# Shaping a minibinder against a toprim domain-containing protein

The starting design is a 68-residue minibinder that lays its third helix across a toprim domain-containing protein from Mycobacteroides abscessus, supported by the following loop and fourth helix. All structures and binding outcomes here are computed, not measured.

Target: MTVAGDRPRLYNTLSLWKPVETVAITEGELDAIAAESCGTRAVGVPGATSWQRYFREPFLGYQTVYILADGDEAGIQFANTVASDLPNARIVPMPKGSDVNDFVLREGREALKDRLK

Starting binder: SEDDFIDEVMNNPEAFKEFIKKAEKVDRRKGSPELSFYLELAKEAAEKPKNPEGLRRVLKQLLRLIQQ

This is the structural model for those sequences.
Amino acid sequence: MTVAGDRPRLYNTLSLWKPVETVAITEGELDAIAAESCGTRAVGVPGATSWQRYFREPFLGYQTVYILADGDEAGIQFANTVASDLPNARIVPMPKGSDVNDFVLREGREALKDRLK
Amino acid sequence: SEDDFIDEVMNNPEAFKEFIKKAEKVDRRKGSPELSFYLELAKEAAEKPKNPEGLRRVLKQLLRLIQQ
Repeated sequence: MTVAGDRPRLYNTLSLWKPVETVAITEGELDAIAAESCGTRAVGVPGATSWQRYFREPFLGYQTVYILADGDEAGIQFANTVASDLPNARIVPMPKGSDVNDFVLREGREALKDRLK
Repeated sequence: SEDDFIDEVMNNPEAFKEFIKKAEKVDRRKGSPELSFYLELAKEAAEKPKNPEGLRRVLKQLLRLIQQ
């Protein structure tokens, strides 16, 4: 029996060590995979209630951390929680009713990169 | 100083190995989620570090956690 889901953790943390100036944060692993498919370095974070302040340190050295927020009220609350610990964060909300994976599937890979400007 | 120690750990592979071994011993004894998080990040980052600032931040937190 695995206990990996019983404690807060980050997903796709290898992205933190790539030689890039920016990184994205998504809610959950699937959206991080979607962002990565678009060429955007991304780390998946458990939801707002599982975010830990001590997760912030590996992000503090980036020029910008983009928080890719699901396009609903819960997604904005998640983004605000994470951004409260990251002075270098920029919240990038998805269109209403969409998560990152939905956005990428609908709009294609280049559309996500265009929003991270 | 703390900065001098971290510089040694970052620039000397044997010092890094010894630091990780000490941190692993403390982790087995105390086993906190924060300690485990930083230990795993440090081990992951060291394989081919392309982000030395990120590694430095992680190593500083790890050091502080094992000294408390």

Binder Phe37 and Tyr38 sit by target Tyr54, while binder Leu41, Glu44 and Ala45 gather around target Trp17. Each step makes one or more swaps in the working design, the best binder so far, and is judged against it. Swapped residues always belong to the binder.

## Helix 3 and its neighbours

Q: Leu41 rests against target Thr13, Trp17 and Pro58. Is L41K expected to bind less well?

A: Yes, weaker binding is predicted, and no reliable pose emerges. Lysine probably brings a charge into a largely nonpolar patch.

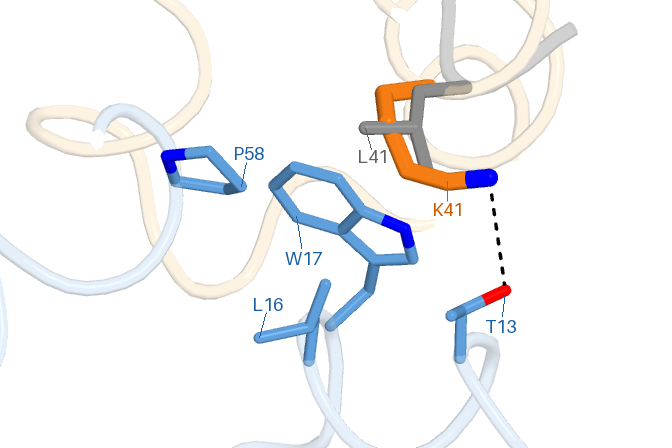
L41K, with the old side chain gray, the new one orange, and target Thr13, Leu16, Trp17 and Pro58 blue. Here and below, any dashes link polar atoms that lie close in one sampled model; the description keeps to bonds found in a majority of the models.

Q: Tyr38 lies against target Tyr54 and Glu57 and hydrogen-bonds to the Tyr54 backbone. Is it true that Y38V would impair predicted recognition?

A: True, predicted recognition falls sharply. The binder cannot be placed with confidence; valine is likely too short to replace the ring.

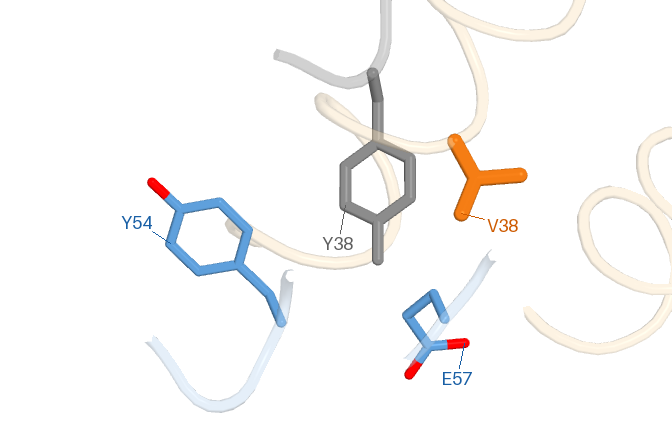
Y38V beside target Tyr54 and Glu57.

Q: Phe37 touches target Leu10, Tyr54 and Phe55; Glu44 hydrogen-bonds to target Thr13 and Trp17; Arg57 forms a salt bridge with target Glu57. Would F37V+E44D+R57Q hurt modelled binding?

A: Yes, it is predicted to hurt badly, leaving no dependable pose. Lost bulk, reach or charge could each be responsible.

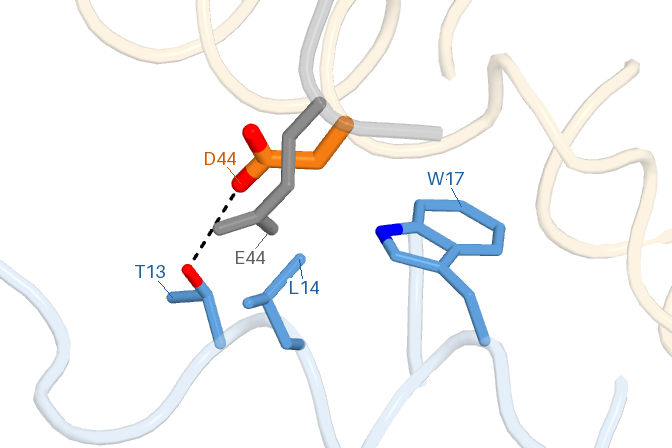
E44D near target Thr13, Leu14 and Trp17.

Q: Glu34 leans on target Tyr54, and Lys50 grazes target Trp17 and Pro19. How does E34R+K50R look?

A: Unremarkable, with predicted binding about the same, so it is not kept. Arg34 still meets target Tyr54, suggesting that contact needs no particular charge, and Arg50 only brushes target Trp17.

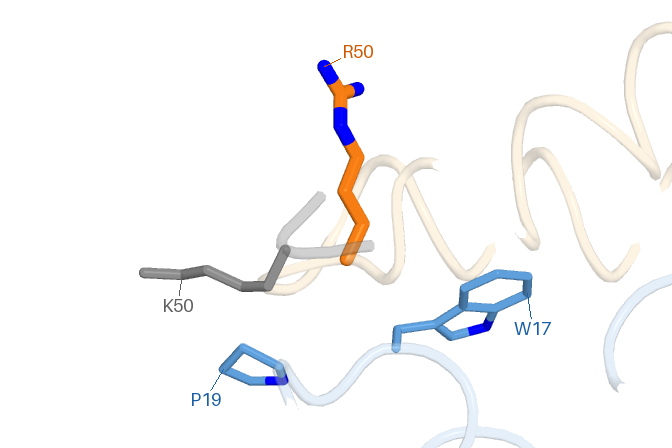
K50R beside target Trp17 and Pro19.

Q: Besides its hydrogen bonds, Glu44 presses against target Thr13, Leu14 and Trp17. What would you anticipate from E44Q?

A: Essentially no change is predicted, and Glu44 stays. Glutamine keeps the hydrogen bonds to target Thr13 and Trp17, so reach and polarity seem to matter more than charge.

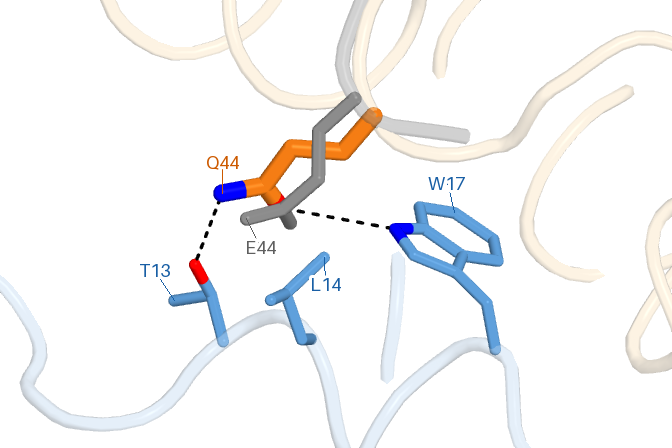
E44Q with target Thr13, Leu14 and Trp17.

Q: Ala45 sits against target Trp17. Is A45N predicted to improve on the working design?

A: No, predicted binding declines, and the pose becomes uncertain. A larger, polar side chain may fit poorly against the indole ring.

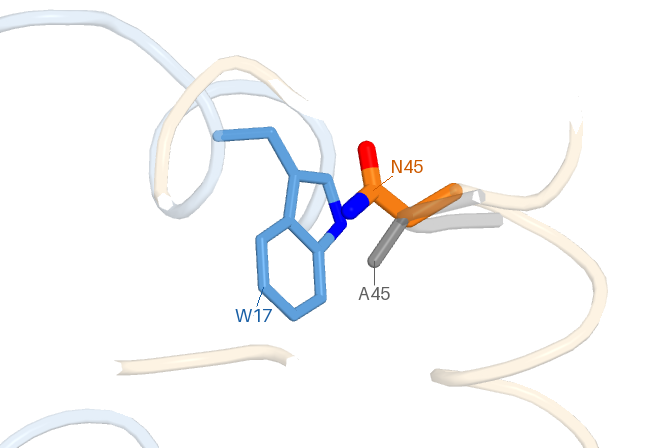
A45N next to target Trp17.

Q: Phe37 meets target Leu10, Tyr54 and Phe55; Glu44 bonds to target Thr13 and Trp17; Val58 skims target Trp17 and Pro58. Is F37W+E44V+V58W predicted to bind less well?

A: Yes, weaker binding is predicted, without a trustworthy pose. Valine cannot supply glutamate's hydrogen bonds and the tryptophans may crowd the interface, but these effects cannot be separated.

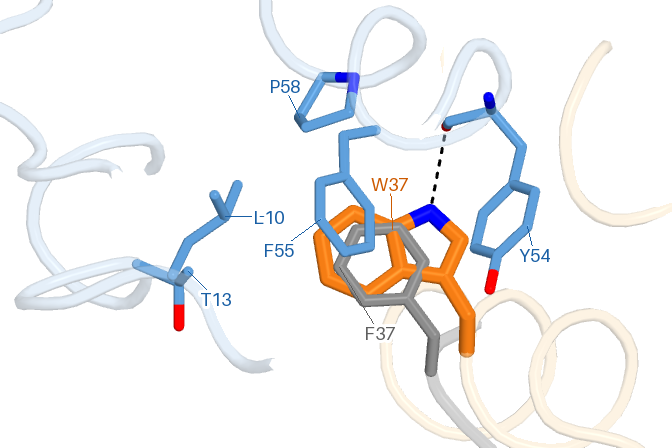
F37W among target Leu10, Thr13, Tyr54, Phe55 and Pro58.

## The loop and its flanking helices

Q: The working design is still the starting one, with Lys50 just brushing target Trp17 and Pro19. True or false: K50E would impair modelled recognition?

A: False, predicted recognition improves greatly, and K50E is kept. Glu50 settles against target Pro19, binder Tyr38 gains a hydrogen bond to the target Glu57 backbone, and binder Val58 meets target Trp17. Since lysine and arginine fared alike, negative charge may suit the surroundings of target Lys18, though no salt bridge appears.

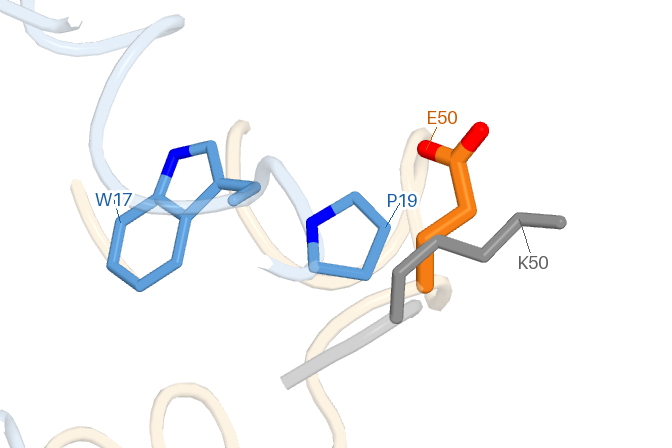
K50E beside target Trp17 and Pro19.

Q: Tyr38 now hydrogen-bonds to the backbone of target Tyr54 and Glu57, and Lys48 touches target Trp17. Would Y38F+K48R hurt?

A: No, it is predicted to help, and both swaps carry forward. Phe38 loses the hydrogen bonds but still contacts those residues; Arg48 touches target Trp17 despite the like charge of target Lys18 nearby. Neither earns sole credit, but alongside Y38V this suggests the ring matters more than the hydroxyl.

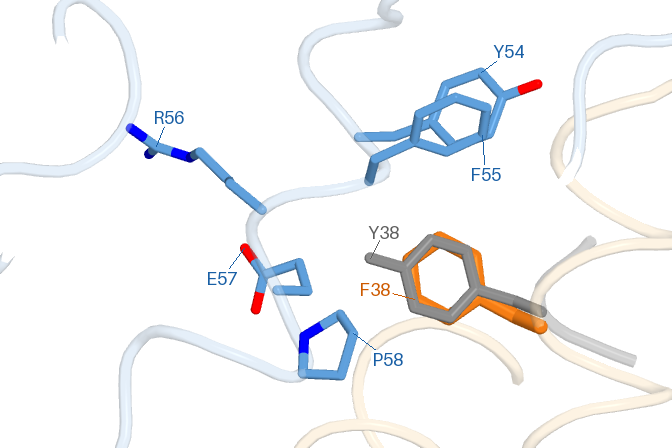
Y38F along target Tyr54 through Pro58.

Q: Glu40, Pro49 and Pro52 make no lasting contact with the target. How does E40D+P49A+P52R look?

A: Promising: predicted binding improves, and all three are kept. Asp40 forms a salt bridge with target Arg7, Ala49 meets target Trp17, and Arg52 remains unengaged. Binder Glu50 and Asn51 gain backbone-to-backbone hydrogen bonds with target Trp17, while binder Arg48 and Val58 lose their packing there. Removing prolines may let the loop resettle, though no swap is isolated.

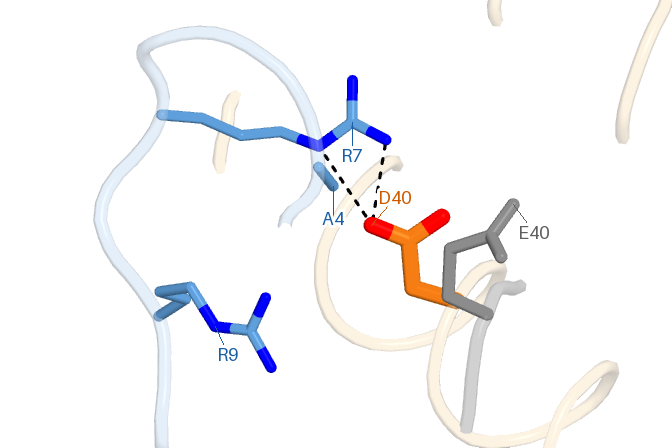
E40D near target Ala4, Arg7 and Arg9.

Q: Glu50 touches target Pro19 and bonds to the target Trp17 backbone; Arg57 rests on target Leu60. What would you expect from E50K+R57H?

A: A predicted decline, so both are dropped. Those contacts persist and do not explain it. Reversing the helpful K50E is a plausible cause, though histidine may contribute.

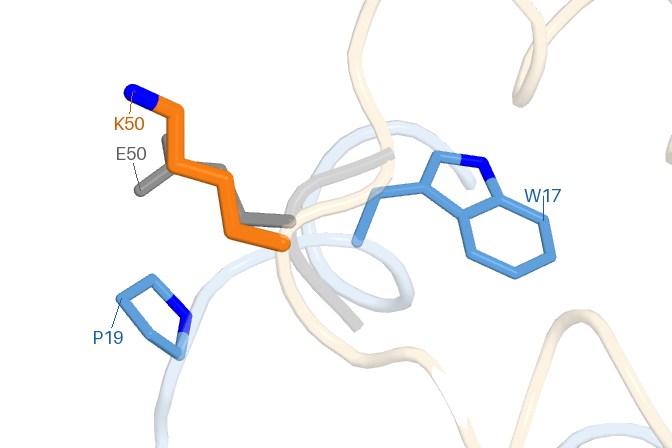
E50K beside target Trp17 and Pro19.

Q: Glu34 contacts target Tyr54, and Ala45 contacts target Trp17. Is E34M+A45D predicted to be an improvement?

A: No, predicted binding is far worse. Met34 keeps its contact, but Asp45 meets target Leu14 instead, and binder Glu44 loses its hydrogen bond and packing with target Trp17. Given A45N, the larger polar residue at position 45 is the likelier cause.

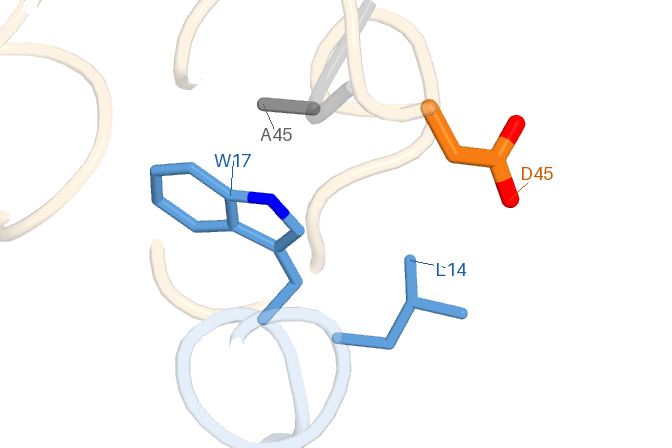
A45D with target Leu14 and Trp17.

Q: Arg57 lies against target Leu60. Is weaker binding predicted for R57K?

A: Yes, much weaker binding is predicted, so arginine stays. Lysine keeps both the charge and that contact, leaving the drop unexplained. Arginine's longer reach and broad guanidinium group may matter.

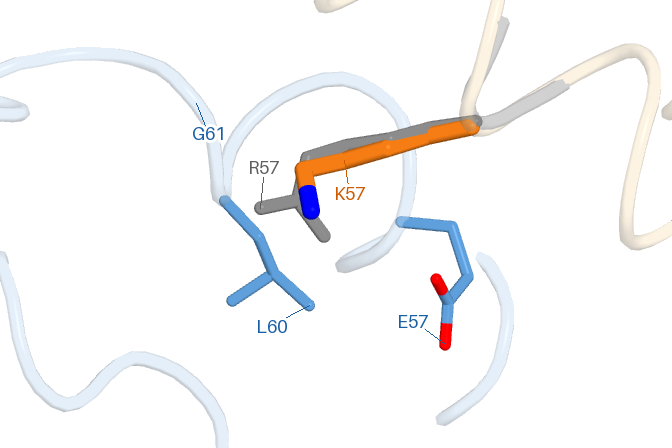
R57K near target Glu57, Leu60 and Gly61.

## The start of helix 3

Q: Pro33 hardly reaches target Tyr54. Is it true that P33W would impair predicted recognition?

A: Not true; recognition is predicted to improve, and P33W joins the working design. Trp33 reaches target Thr2, Arg7 and Pro8, so its broad ring probably helps by extending the interface.

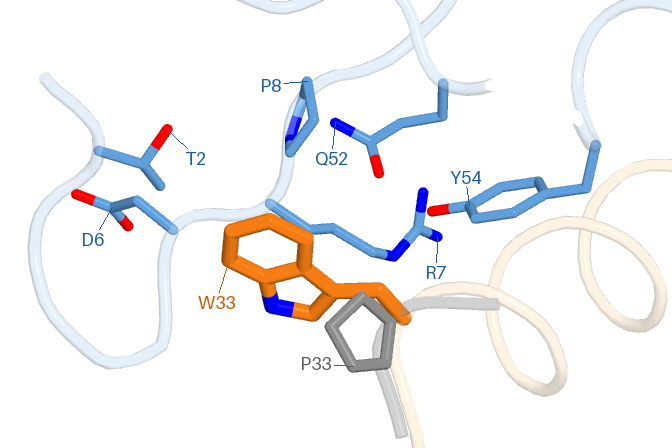
P33W among target Thr2, Asp6, Arg7, Pro8, Gln52 and Tyr54.

## Around target Trp17

Q: Ala46 has no consistent target partner, and Gly54 only skims target Trp17. Is A46E+G54A expected to hurt how the binder sticks?

A: No, it is expected to help, and both are kept. Ala54 now nestles against target Trp17, while Glu46 still lacks a partner. The added methyl may fill a gap or steady helix 4, but the credit could be shared.

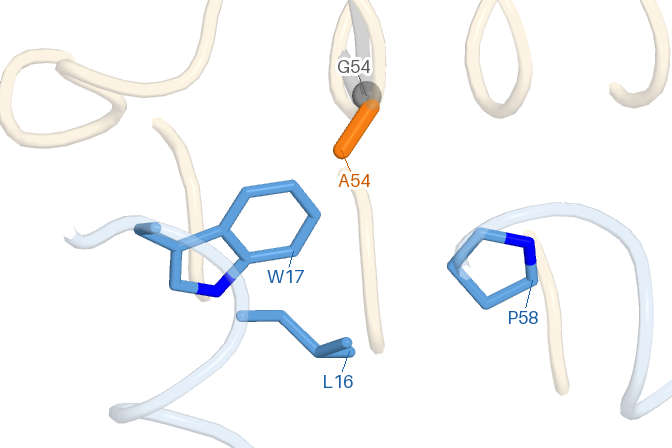
G54A near target Leu16, Trp17 and Pro58.

Q: Asn51 lies against target Trp17 and hydrogen-bonds to target Tyr62 and the backbone of target Leu16 and Trp17. How does N51V look?

A: Poor: predicted binding deteriorates sharply, with no reliable pose, and Asn51 stays. Valine lacks the amide that probably anchors this loop.

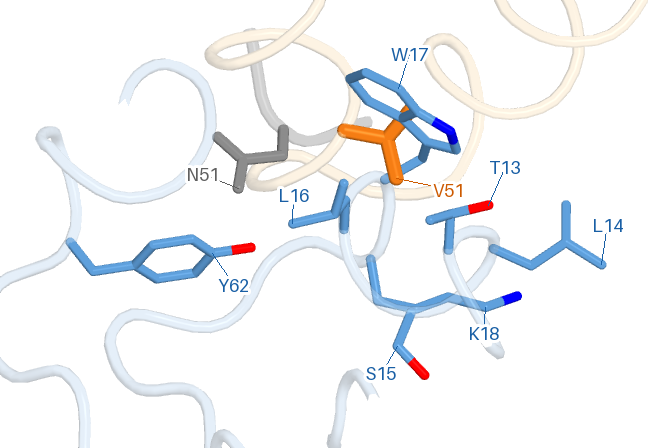
N51V laid onto the earlier design's pose, near target Leu16, Trp17 and Tyr62.

## The whole interface

The best design carries P33W+Y38F+E40D+A46E+K48R+P49A+K50E+P52R+G54A. It is predicted to bind far better than the start, with a confidently modelled interface.

Final binder: SEDDFIDEVMNNPEAFKEFIKKAEKVDRRKGSWELSFFLDLAKEAEERAENREALRRVLKQLLRLIQQ

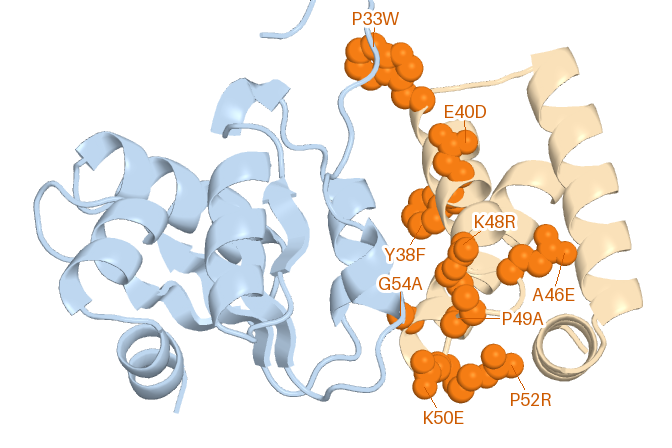
The final complex, with the target pale blue, the binder pale orange, and side chains that differ from the start as orange spheres.

The predictions favor a binder that surrounds target Trp17: nonpolar Leu41, small alanines at 45, 49 and 54, glutamate or glutamine at 44, and hydrogen-bonding Asn51 beside acidic Glu50. They also favor aromatic rings at 37 and 38 against target Tyr54, tryptophan at 33 against target Arg7 and Pro8, and Arg57, which in the final model touches target Leu60 and pairs with target Glu57. Binder Asp40 pairs with target Arg7, although positions 37, 40, 49 and 54 were only changed alongside others.

The predictions disfavor lysine at 41 or 57, larger polar residues at 45, positive charge at 50, and valine in place of the ring at 38 or the amide at 51.